The target was small ribosomal subunit protein bS6 from Actinomycetota.

Target sequence: MRRYEMMIIVTDTLEEEAAVAAFDRAKDILAQQGGTLLDEAWWGRRKLAYEINKRDFGYYGVLDFEGTSEAVAELERLLKISDDIVRFKTVRPEIRVRASA

Starting antibody Fv, numbered sequentially along each chain: VH: EVQLVESGGGLVQPGRSLRLSCTASGFTLSPWTIDWVRQAPGKGLEWVAEIQHEGAGHHTEYAESVKGRFTISRDDSKSIVYLQMNSLRTEDTALYYCTRVSRFYIDKVIVYAMSVWGKGTTVTVSS VL: DIQMTQSPSSVSASVGDRVTITCRASQSISSYLNWYQQKPGKAPKLLIYKASNLRSGVPSRFSGSGSGTDFTLTISSLQPEDFASYFCQQTYSYPWTFGGGTKVEME

Folding the sequences together gives this model.
């Protein structure tokens, strides 16, 4: 069990209720894989800023959770193949023990 | 470990100013709304101010008792939230907490709750 | 502003007791009510959000109920670590407001 942050961006072609449903599916997958959701921050619809591409909107949500590497891998696999997910990024917060690693 | 650490408290005379800092560590600050909540000695909790996350354009809200005197701000690149407190009054004497605010999506609505609290910094305003 | 009134202001109880704390809002807040625990000299800790949802890691002896104006926090079997003050908070509308607190003390 390790702690992770995940930012998930859902396509703005959906209405907010449907975009939230996509975010909720990520939470359900995490729970099914034995992970524990610790905290979350749903942003709603926001403008994307990308240096090369068009200025698109997306729905942003942040998950703060604990899980196994297997749970994270399965969640990422399902997000990668979803038509509704524009992007996600998983970050493992810095390990606090001795800090210098 | 997710942490918030407040600093900048002290003893000041009425009418003076203080600037509080709230330093975040162990998490990325920019996606999170941060509130200040204070607790006067032997009293309950009073919400003071809020600064919303980057996606909300850092929108701010203030309790009526501090509006026009206090300013909340943030520098996400430094992982710090500030509370500038001007024209301090004796009734501003309290332990000041910063809090990370969750935005839980549940039953098709967003629910706000203060999920992470710092240890607080003491402000004493007295002649 | 929405006033939050807690009762009782204090209760003396023994380990194993069932403790009930109530919180009343001056107007309907739907279910936008949180509960916090605060031990002496420590920061508050979130227990329950949206009236009845237990935060991850909070023991199942804690439960919350209510909607509208009347809300209840229940500790089904008090443990030594539960002696603390408890605060409700509404997040229905700005300004966010807290109840005055209920101190749970050892008998």
């Amino acid at each position: 069990m390790r702690r992770y942050e995940m930012m998930i961006i859902v396509t703005d072609t959906l209405e907010e209720e449907a975009a939230v449903a996509a975010f909720d599916r990520a939470k359900d997958i995490l729970a099914q894989q034995g992970g524990t959701l610790l905290d979350e921050a749903w942003w709603g619809r926001r403008k994307l800023a990308y240096e090369i591409n068009k200025r698109d909107f997306g729905y942003y949500g942040v998950l703060d959770f604990e899980g196994t590497s297997e749970a994270v891998a399965e969640l990422e696999r399902l997000l990668k193949i979803s038509d509704d997910i524009v992007r996600f990024k998983t970050v493992r917060p810095e390990i606090r023990v001795r800090a210098s690693a | 470990e997710v942490q918030l650490v407040e600093s900048g408290g002290g003893l000041v005379q009425p009418g003076r100013s203080l600037r509080l800092s709230c330093t975040a560590s162990g998490f990325t600050l920019s996606p999170w709304t941060i509130d200040w909540v204070r607790q006067a000695p032997g009293k309950g909790l009073e919400w003071v101010a809020e600064i919303q996350h980057e996606g909300a354009g850092h929108h701010t809200e203030y309790a009526e008792s501090v509006k026009g005197r206090f300013t909340i701000s943030r520098d996400d690149s430094k992982s710090i939230v500030y509370l500038q407190m001007n024209s301090l009054r004796t009734e501003d004497t309290a332990l000041y907490y910063c809090t990370r605010v969750s935005r839980f999506y549940i039953d098709k609505v967003i629910v706000y709750a203060m999920s992470v609290w710092g240890k607080g910094t003491t402000v004493t305003v007295s002649s | 502003d929405i006033q939050m009134t807690q009762s009782p202001s204090s209760v003396s109880a023994s380990v194993g007791d069932r403790v009930t704390i109530t919180c009343r809002a001056s107007q309907s807040i739907s279910s936008y009510l949180n509960w916090y625990q605060q031990k002496p000299g420590k920061a508050p800790k979130l227990l329950i959000y949206k009236a009845s949802n237990l935060r991850s890691g909070v023991p199942s002896r804690f439960s919350g109920s209510g909607s509208g104006t009347d809300f209840t926090l229940t500790i089904s079997s008090l443990q030594p670590e539960d002696f603390a003050s408890y605060f409700c908070q509404q997040t229905y509308s700005y300004p966010w407001t807290f109840g005055g607190g209920t101190k749970v003390e050892m008998e």

Every structure and every verdict on binding here came from computational prediction, and none was measured.

## Heavy Glu54→Met and Gly55→Tyr

The first mutant combined heavy Glu54→Met and Gly55→Tyr in CDR-H2, and it ranked lower than the starting design, which remained the parent. Heavy Glu54 had only grazed target Trp43, while the backbone of heavy Gly55 had hydrogen-bonded to target Arg46. The mutant could not be placed reliably on the target. Replacing the glycine may have disturbed the loop shape behind that bond, but the effects of the two substitutions could not be separated.

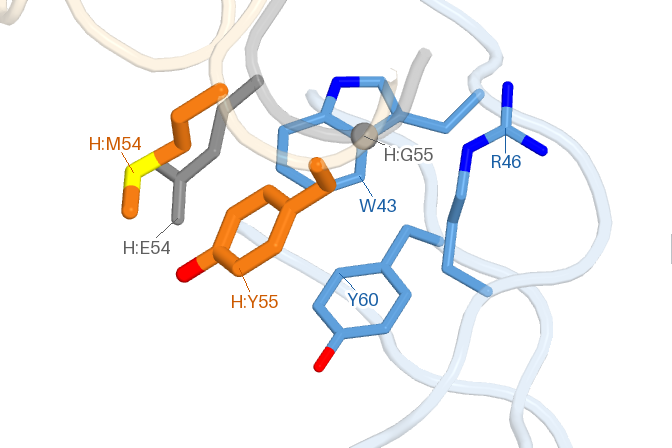
Heavy Glu54→Met and Gly55→Tyr are overlaid on the parent's pose, with old side chains in gray, new ones in orange and target Trp43, Arg46 and Tyr60 in blue. Dashes in these pictures mark polar contacts in a single prediction; only those that persist from model to model count as bonds in the text.

## Heavy Trp32→Asn

Heavy Trp32→Asn, in CDR-H1, was predicted to be strongly deleterious and was dropped. In the parent, the indole ring lay against target Asp39, Glu40 and Ala41, a stretch of strand. No dependable binding mode emerged with asparagine, which was probably too small and polar to cover the same surface.

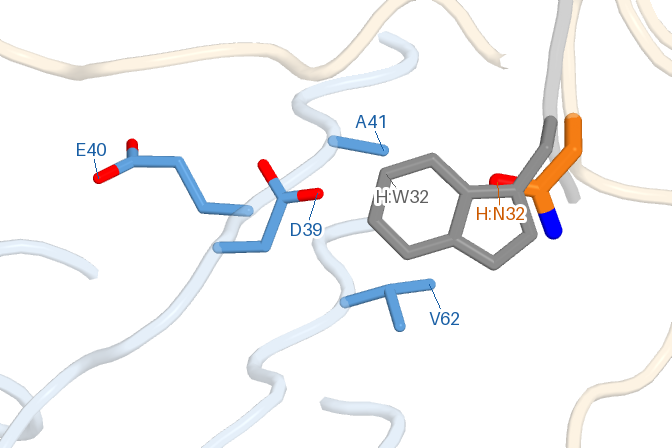
Heavy Trp32→Asn is overlaid on the parent's pose beside target Asp39, Glu40, Ala41 and Val62.

## Heavy Ala56→Arg

With heavy Ala56→Arg in CDR-H2, predicted affinity decreased sharply, and the parent was kept. The alanine had made only marginal contact with target Arg46, and the mutant's position on the target was uncertain. A long, positive side chain beside another arginine could have caused repulsion, crowding or both.

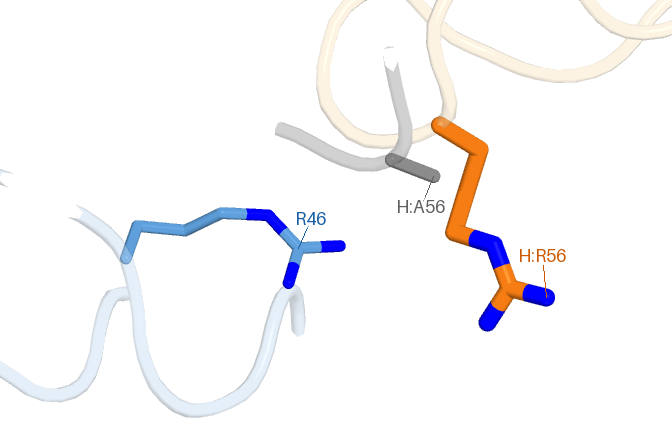
Heavy Ala56→Arg is shown with target Arg46.

## Heavy Arg103→Lys

The CDR-H3 mutant heavy Arg103→Lys ranked far lower than the parent and was set aside. Heavy Arg103 had formed backbone-to-backbone hydrogen bonds with target Glu40 and Trp42, rested against Ala41 and Trp42, and bonded through its side chain to the backbone of Trp42, despite sitting near the like charge of target Arg46.

Lysine preserved the charge but gave no reliable complex. This suggested that the flat guanidinium group, with its particular reach and hydrogen-bonding geometry, supplied something that charge alone could not.

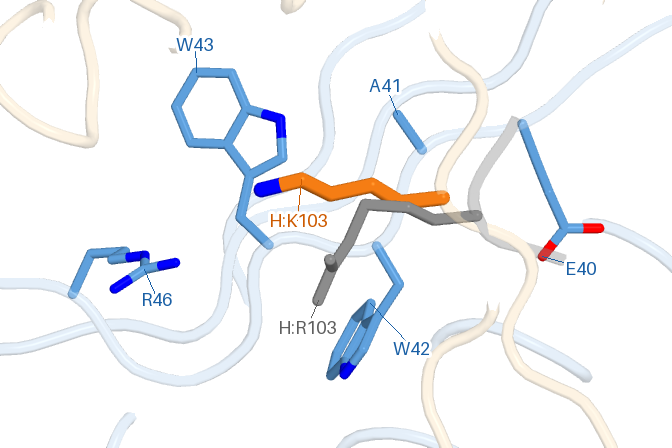
Heavy Arg103→Lys is shown with target Glu40, Ala41, Trp42, Trp43 and Arg46.

## Heavy Glu54→Ile

Heavy Glu54→Ile, in CDR-H2, outperformed the parent in silico and was carried forward. Where glutamate had hardly reached target Trp43, isoleucine packed against it, and a branched hydrocarbon plausibly suited that aromatic surface better than a carboxylate. Elsewhere, heavy Tyr105 gained contact with target Glu16 and lost its backbone hydrogen bond to target Glu40.

Methionine at this position had also been hydrophobic, so the earlier double mutant may have suffered from heavy Tyr55, although a poor fit of methionine itself remained possible.

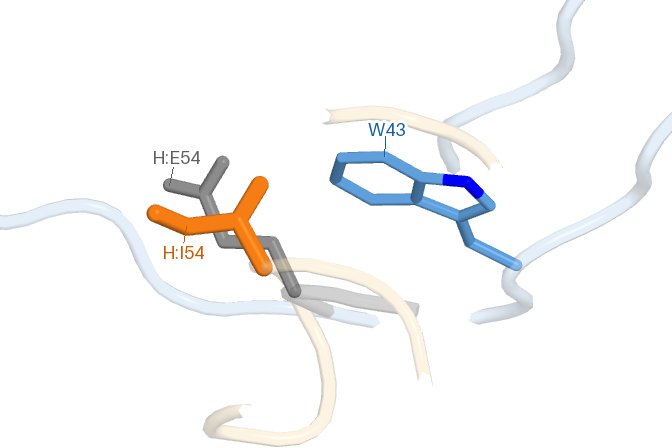
Heavy Glu54→Ile is shown with target Trp43.

## Heavy Trp32→Glu

Heavy Trp32→Glu made the antibody much less likely to bind, by the model, and was not retained. In this parent, the CDR-H1 tryptophan covered target Asp39, Glu40, Ala41 and Val62. The mutant had no well-defined placement. Glutamate presumably gave up the ring's broad packing while bringing negative charge to an already acidic patch.

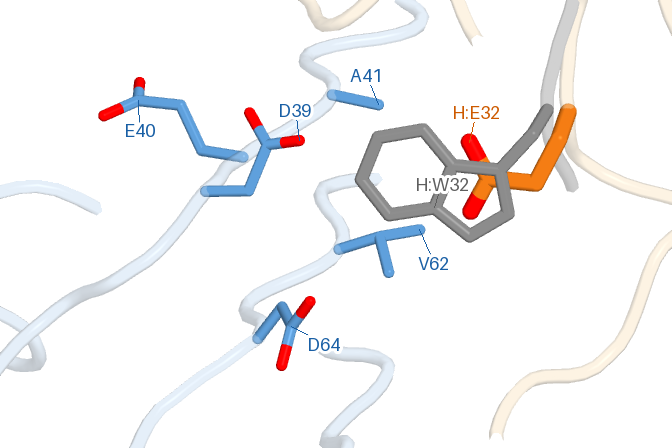
Heavy Trp32→Glu is overlaid on the parent's pose beside target Asp39, Glu40, Ala41, Val62 and Asp64.

## Heavy Val101→Ile and Phe104→Lys

Together, heavy Val101→Ile and Phe104→Lys in CDR-H3 were predicted to be beneficial, and the mutant became the parent. Neither valine nor isoleucine at heavy position 101 held a steady contact with the target. Heavy Lys104 lay against target Glu40, as the phenylalanine had, and added a salt bridge to it. Heavy Trp32 also gained contact with target Asp64.

Lysine seemed a more natural neighbour for a glutamate, but the isoleucine could have acted indirectly on the loop, so neither substitution could be credited alone.

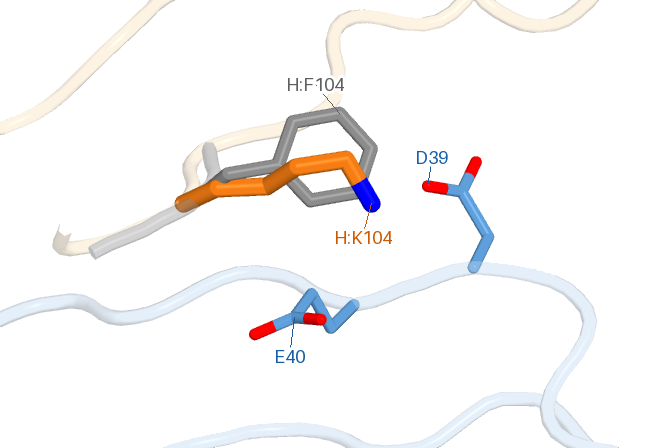
Heavy Phe104→Lys is shown with target Asp39 and Glu40.

## Heavy Lys104→Met

Heavy Lys104→Met was predicted to be neutral, so lysine stayed in CDR-H3. Methionine maintained the packing against target Glu40 without the salt bridge, and heavy Ile110 lost its contact with target Trp42. The salt bridge therefore appeared dispensable, which cautioned against using it to explain the previous gain. A long, flexible side chain may have been sufficient here.

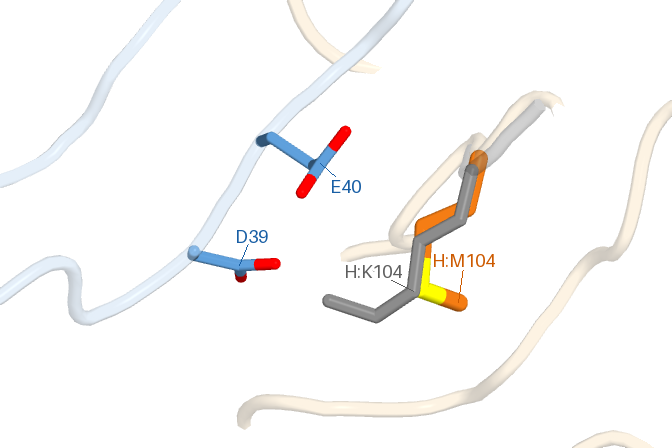
Heavy Lys104→Met is shown with target Asp39 and Glu40.

## Heavy Phe27→Asp and Arg100→Lys

A mutant carrying heavy Phe27→Asp in CDR-H1 and Arg100→Lys in CDR-H3 underperformed badly in silico, and neither substitution was kept. Heavy Phe27 had only brushed target Arg3 and Glu5. Heavy Arg100, although close to target Arg3, had packed against Asp39 and formed salt bridges with Asp39 and Asp64.

The mutant's complex was too uncertain to read. Lysine may have been unable to span those aspartates, or losing the phenylalanine may have unsettled CDR-H1, and the pairing left both explanations open.

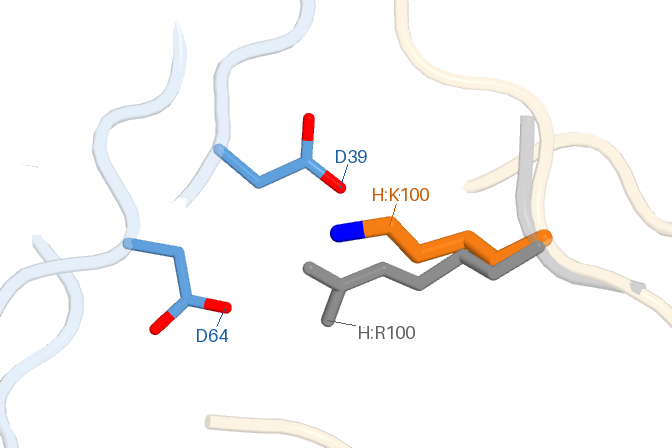
Heavy Arg100→Lys is overlaid on the parent's pose beside target Asp39 and Asp64.

## Heavy Ser102→Asp

After heavy Ser102→Asp in CDR-H3, predicted affinity decreased steeply, and serine was retained. It had hydrogen-bonded to target Asp39 and to the backbone of Glu40. Aspartate, which yielded no trustworthy pose, lacked the hydroxyl donor and was probably repelled by these acidic residues.

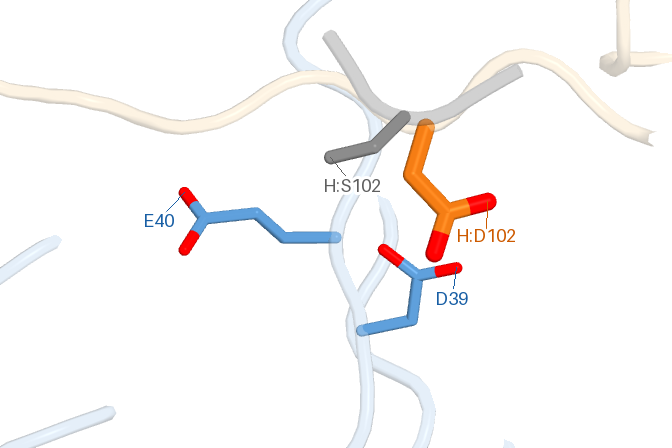
Heavy Ser102→Asp is overlaid on the parent's pose beside target Asp39 and Glu40.

## Heavy Pro31→Trp

The CDR-H1 mutant heavy Pro31→Trp ranked higher and replaced the parent. Proline had touched target Trp43 and Val62, with a backbone hydrogen bond to Trp43. Tryptophan preserved all of this and extended across target Glu5, Met6, Met7 and Val91, while neighbouring heavy Trp32 gained a hydrogen bond to Glu5. The likely benefit was that the large ring covered a mostly hydrophobic area of sheet beyond proline's reach.

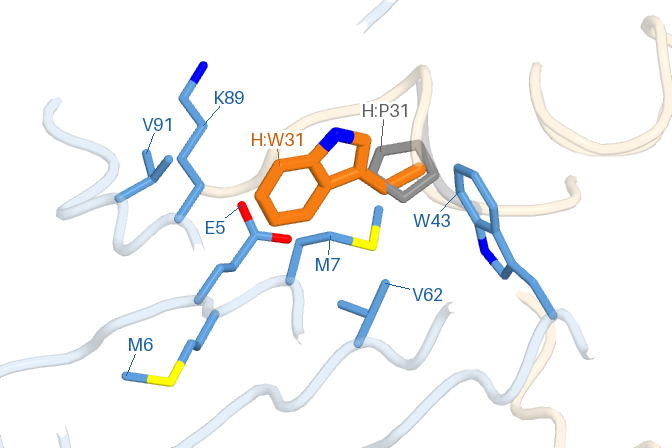
Heavy Pro31→Trp is shown with target Glu5, Met6, Met7, Trp43, Val62, Lys89 and Val91.

## Heavy Tyr105→Phe

Heavy Tyr105→Phe, in CDR-H3, left predicted affinity essentially unchanged, and the parent kept its tyrosine. Both rings sat against target Glu16, Val20 and Trp42, where a helix met the sheet. The shared aromatic ring apparently provided the contact, with little contribution from the hydroxyl.

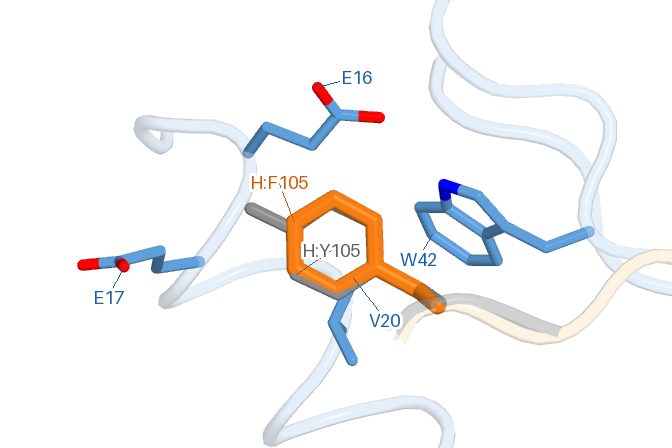
Heavy Tyr105→Phe is shown with target Glu16, Glu17, Val20 and Trp42.

## Heavy Ser102→Arg

Heavy Ser102→Arg ranked about level with the parent and was not adopted. In place of serine's hydrogen bond to target Asp39, arginine packed against that residue and formed salt bridges with Asp39 and Glu40. Meanwhile, heavy Lys104 came close to the like charge of target Lys27.

That repulsion, or the cost of ordering a long side chain, may have offset the new bridges. Taken with the aspartate mutant, the result suggested that this CDR-H3 position tolerated bulk much better than negative charge.

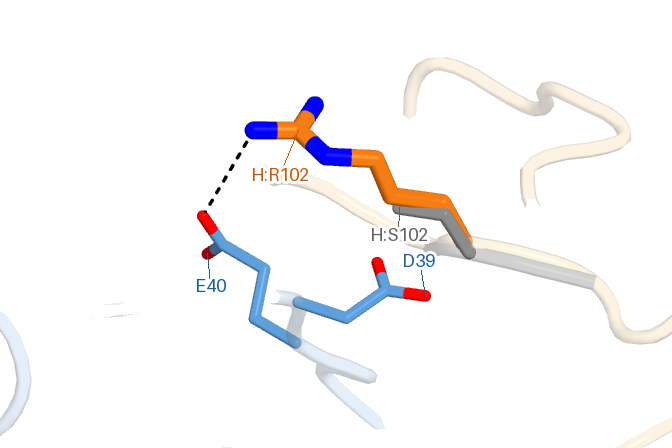
Heavy Ser102→Arg is shown with target Asp39 and Glu40.

## Heavy Trp32→Lys

With heavy Trp32→Lys, the antibody was far less likely to bind, by the model, and the parent stood. The tryptophan had hydrogen-bonded to target Glu5 and spread over Asp39, Glu40, Ala41, Val62 and Asp64. Lysine produced no convincing complex despite complementing the local charge. Since neutral, negative and positive replacements all ranked far lower, the common cause was probably loss of the broad indole surface.

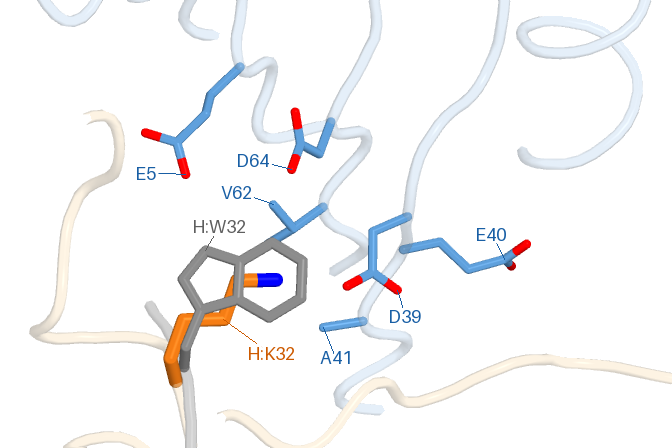
Heavy Trp32→Lys is overlaid on the parent's pose beside target Glu5, Asp39, Glu40, Ala41, Val62 and Asp64.

## Heavy Val116→Lys

Heavy Val116→Lys, at the end of CDR-H3, performed much like the parent in silico and was not carried forward. Valine had made only glancing contact with target Asp39, and lysine formed no lasting contact at all. Simply placing a positive charge near the acidic patch did not appear to help.

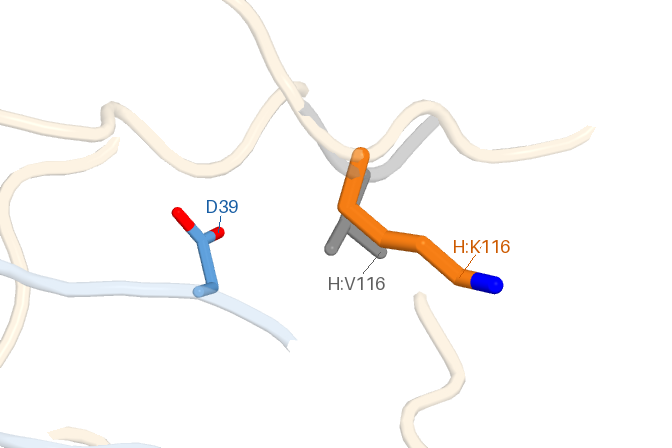
Heavy Val116→Lys is shown with target Asp39.

## The final design and the target's preferences

The best design was the one produced by heavy Pro31→Trp, which also carried heavy Glu54→Ile, Val101→Ile and Phe104→Lys. It ranked far higher than the starting design, and its interface was predicted with confidence.

Final sequence: VH: EVQLVESGGGLVQPGRSLRLSCTASGFTLSWWTIDWVRQAPGKGLEWVAEIQHIGAGHHTEYAESVKGRFTISRDDSKSIVYLQMNSLRTEDTALYYCTRISRKYIDKVIVYAMSVWGKGTTVTVSS VL: DIQMTQSPSSVSASVGDRVTITCRASQSISSYLNWYQQKPGKAPKLLIYKASNLRSGVPSRFSGSGSGTDFTLTISSLQPEDFASYFCQQTYSYPWTFGGGTKVEME

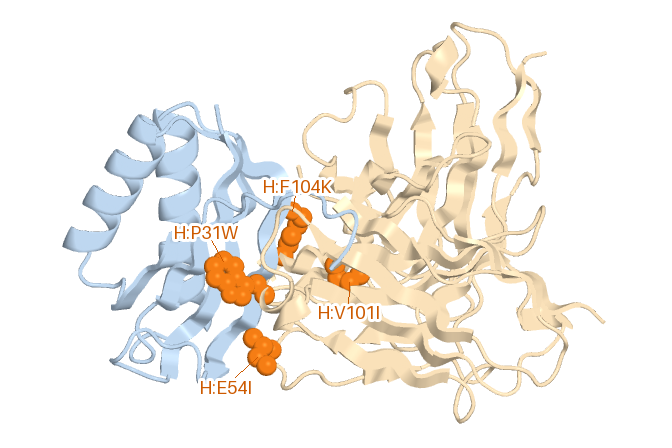
The whole final complex is shown with the target in pale blue, the antibody in pale orange and the side chains that differ from the start as orange spheres.

The predictions favored a heavy-chain interface that laid large rings across the target's sheet. Heavy Trp31 covered the region around target Met7, Trp43, Val62 and Val91, and heavy Trp32 covered the strand from Asp39 to Ala41. Hydrophobic heavy Ile54 met target Trp43 and, in the final complex, Tyr50. At heavy position 105, either tyrosine or phenylalanine served against target Val20 and Trp42.

In CDR-H3, the predictions favored well-placed hydrogen-bond donors along the acidic strand. Heavy Arg103 bonded to the backbone of target Glu40 and Trp42, and lysine could not replace it. Heavy Arg100 bridged target Asp39 and Asp64, though it was never changed alone. There was more freedom at heavy position 102, which accepted serine or arginine, and at 104, which accepted lysine or methionine. Extra salt bridges at these positions brought no clear gain by themselves.

The predictions argued against exchanging heavy Trp32 for a smaller polar or charged residue, putting an acid at heavy position 102, or placing arginine at heavy position 56 beside target Arg46. Tyrosine at heavy position 55, aspartate at 27 and lysine at 100 also warranted caution, although each appeared only in a double mutant.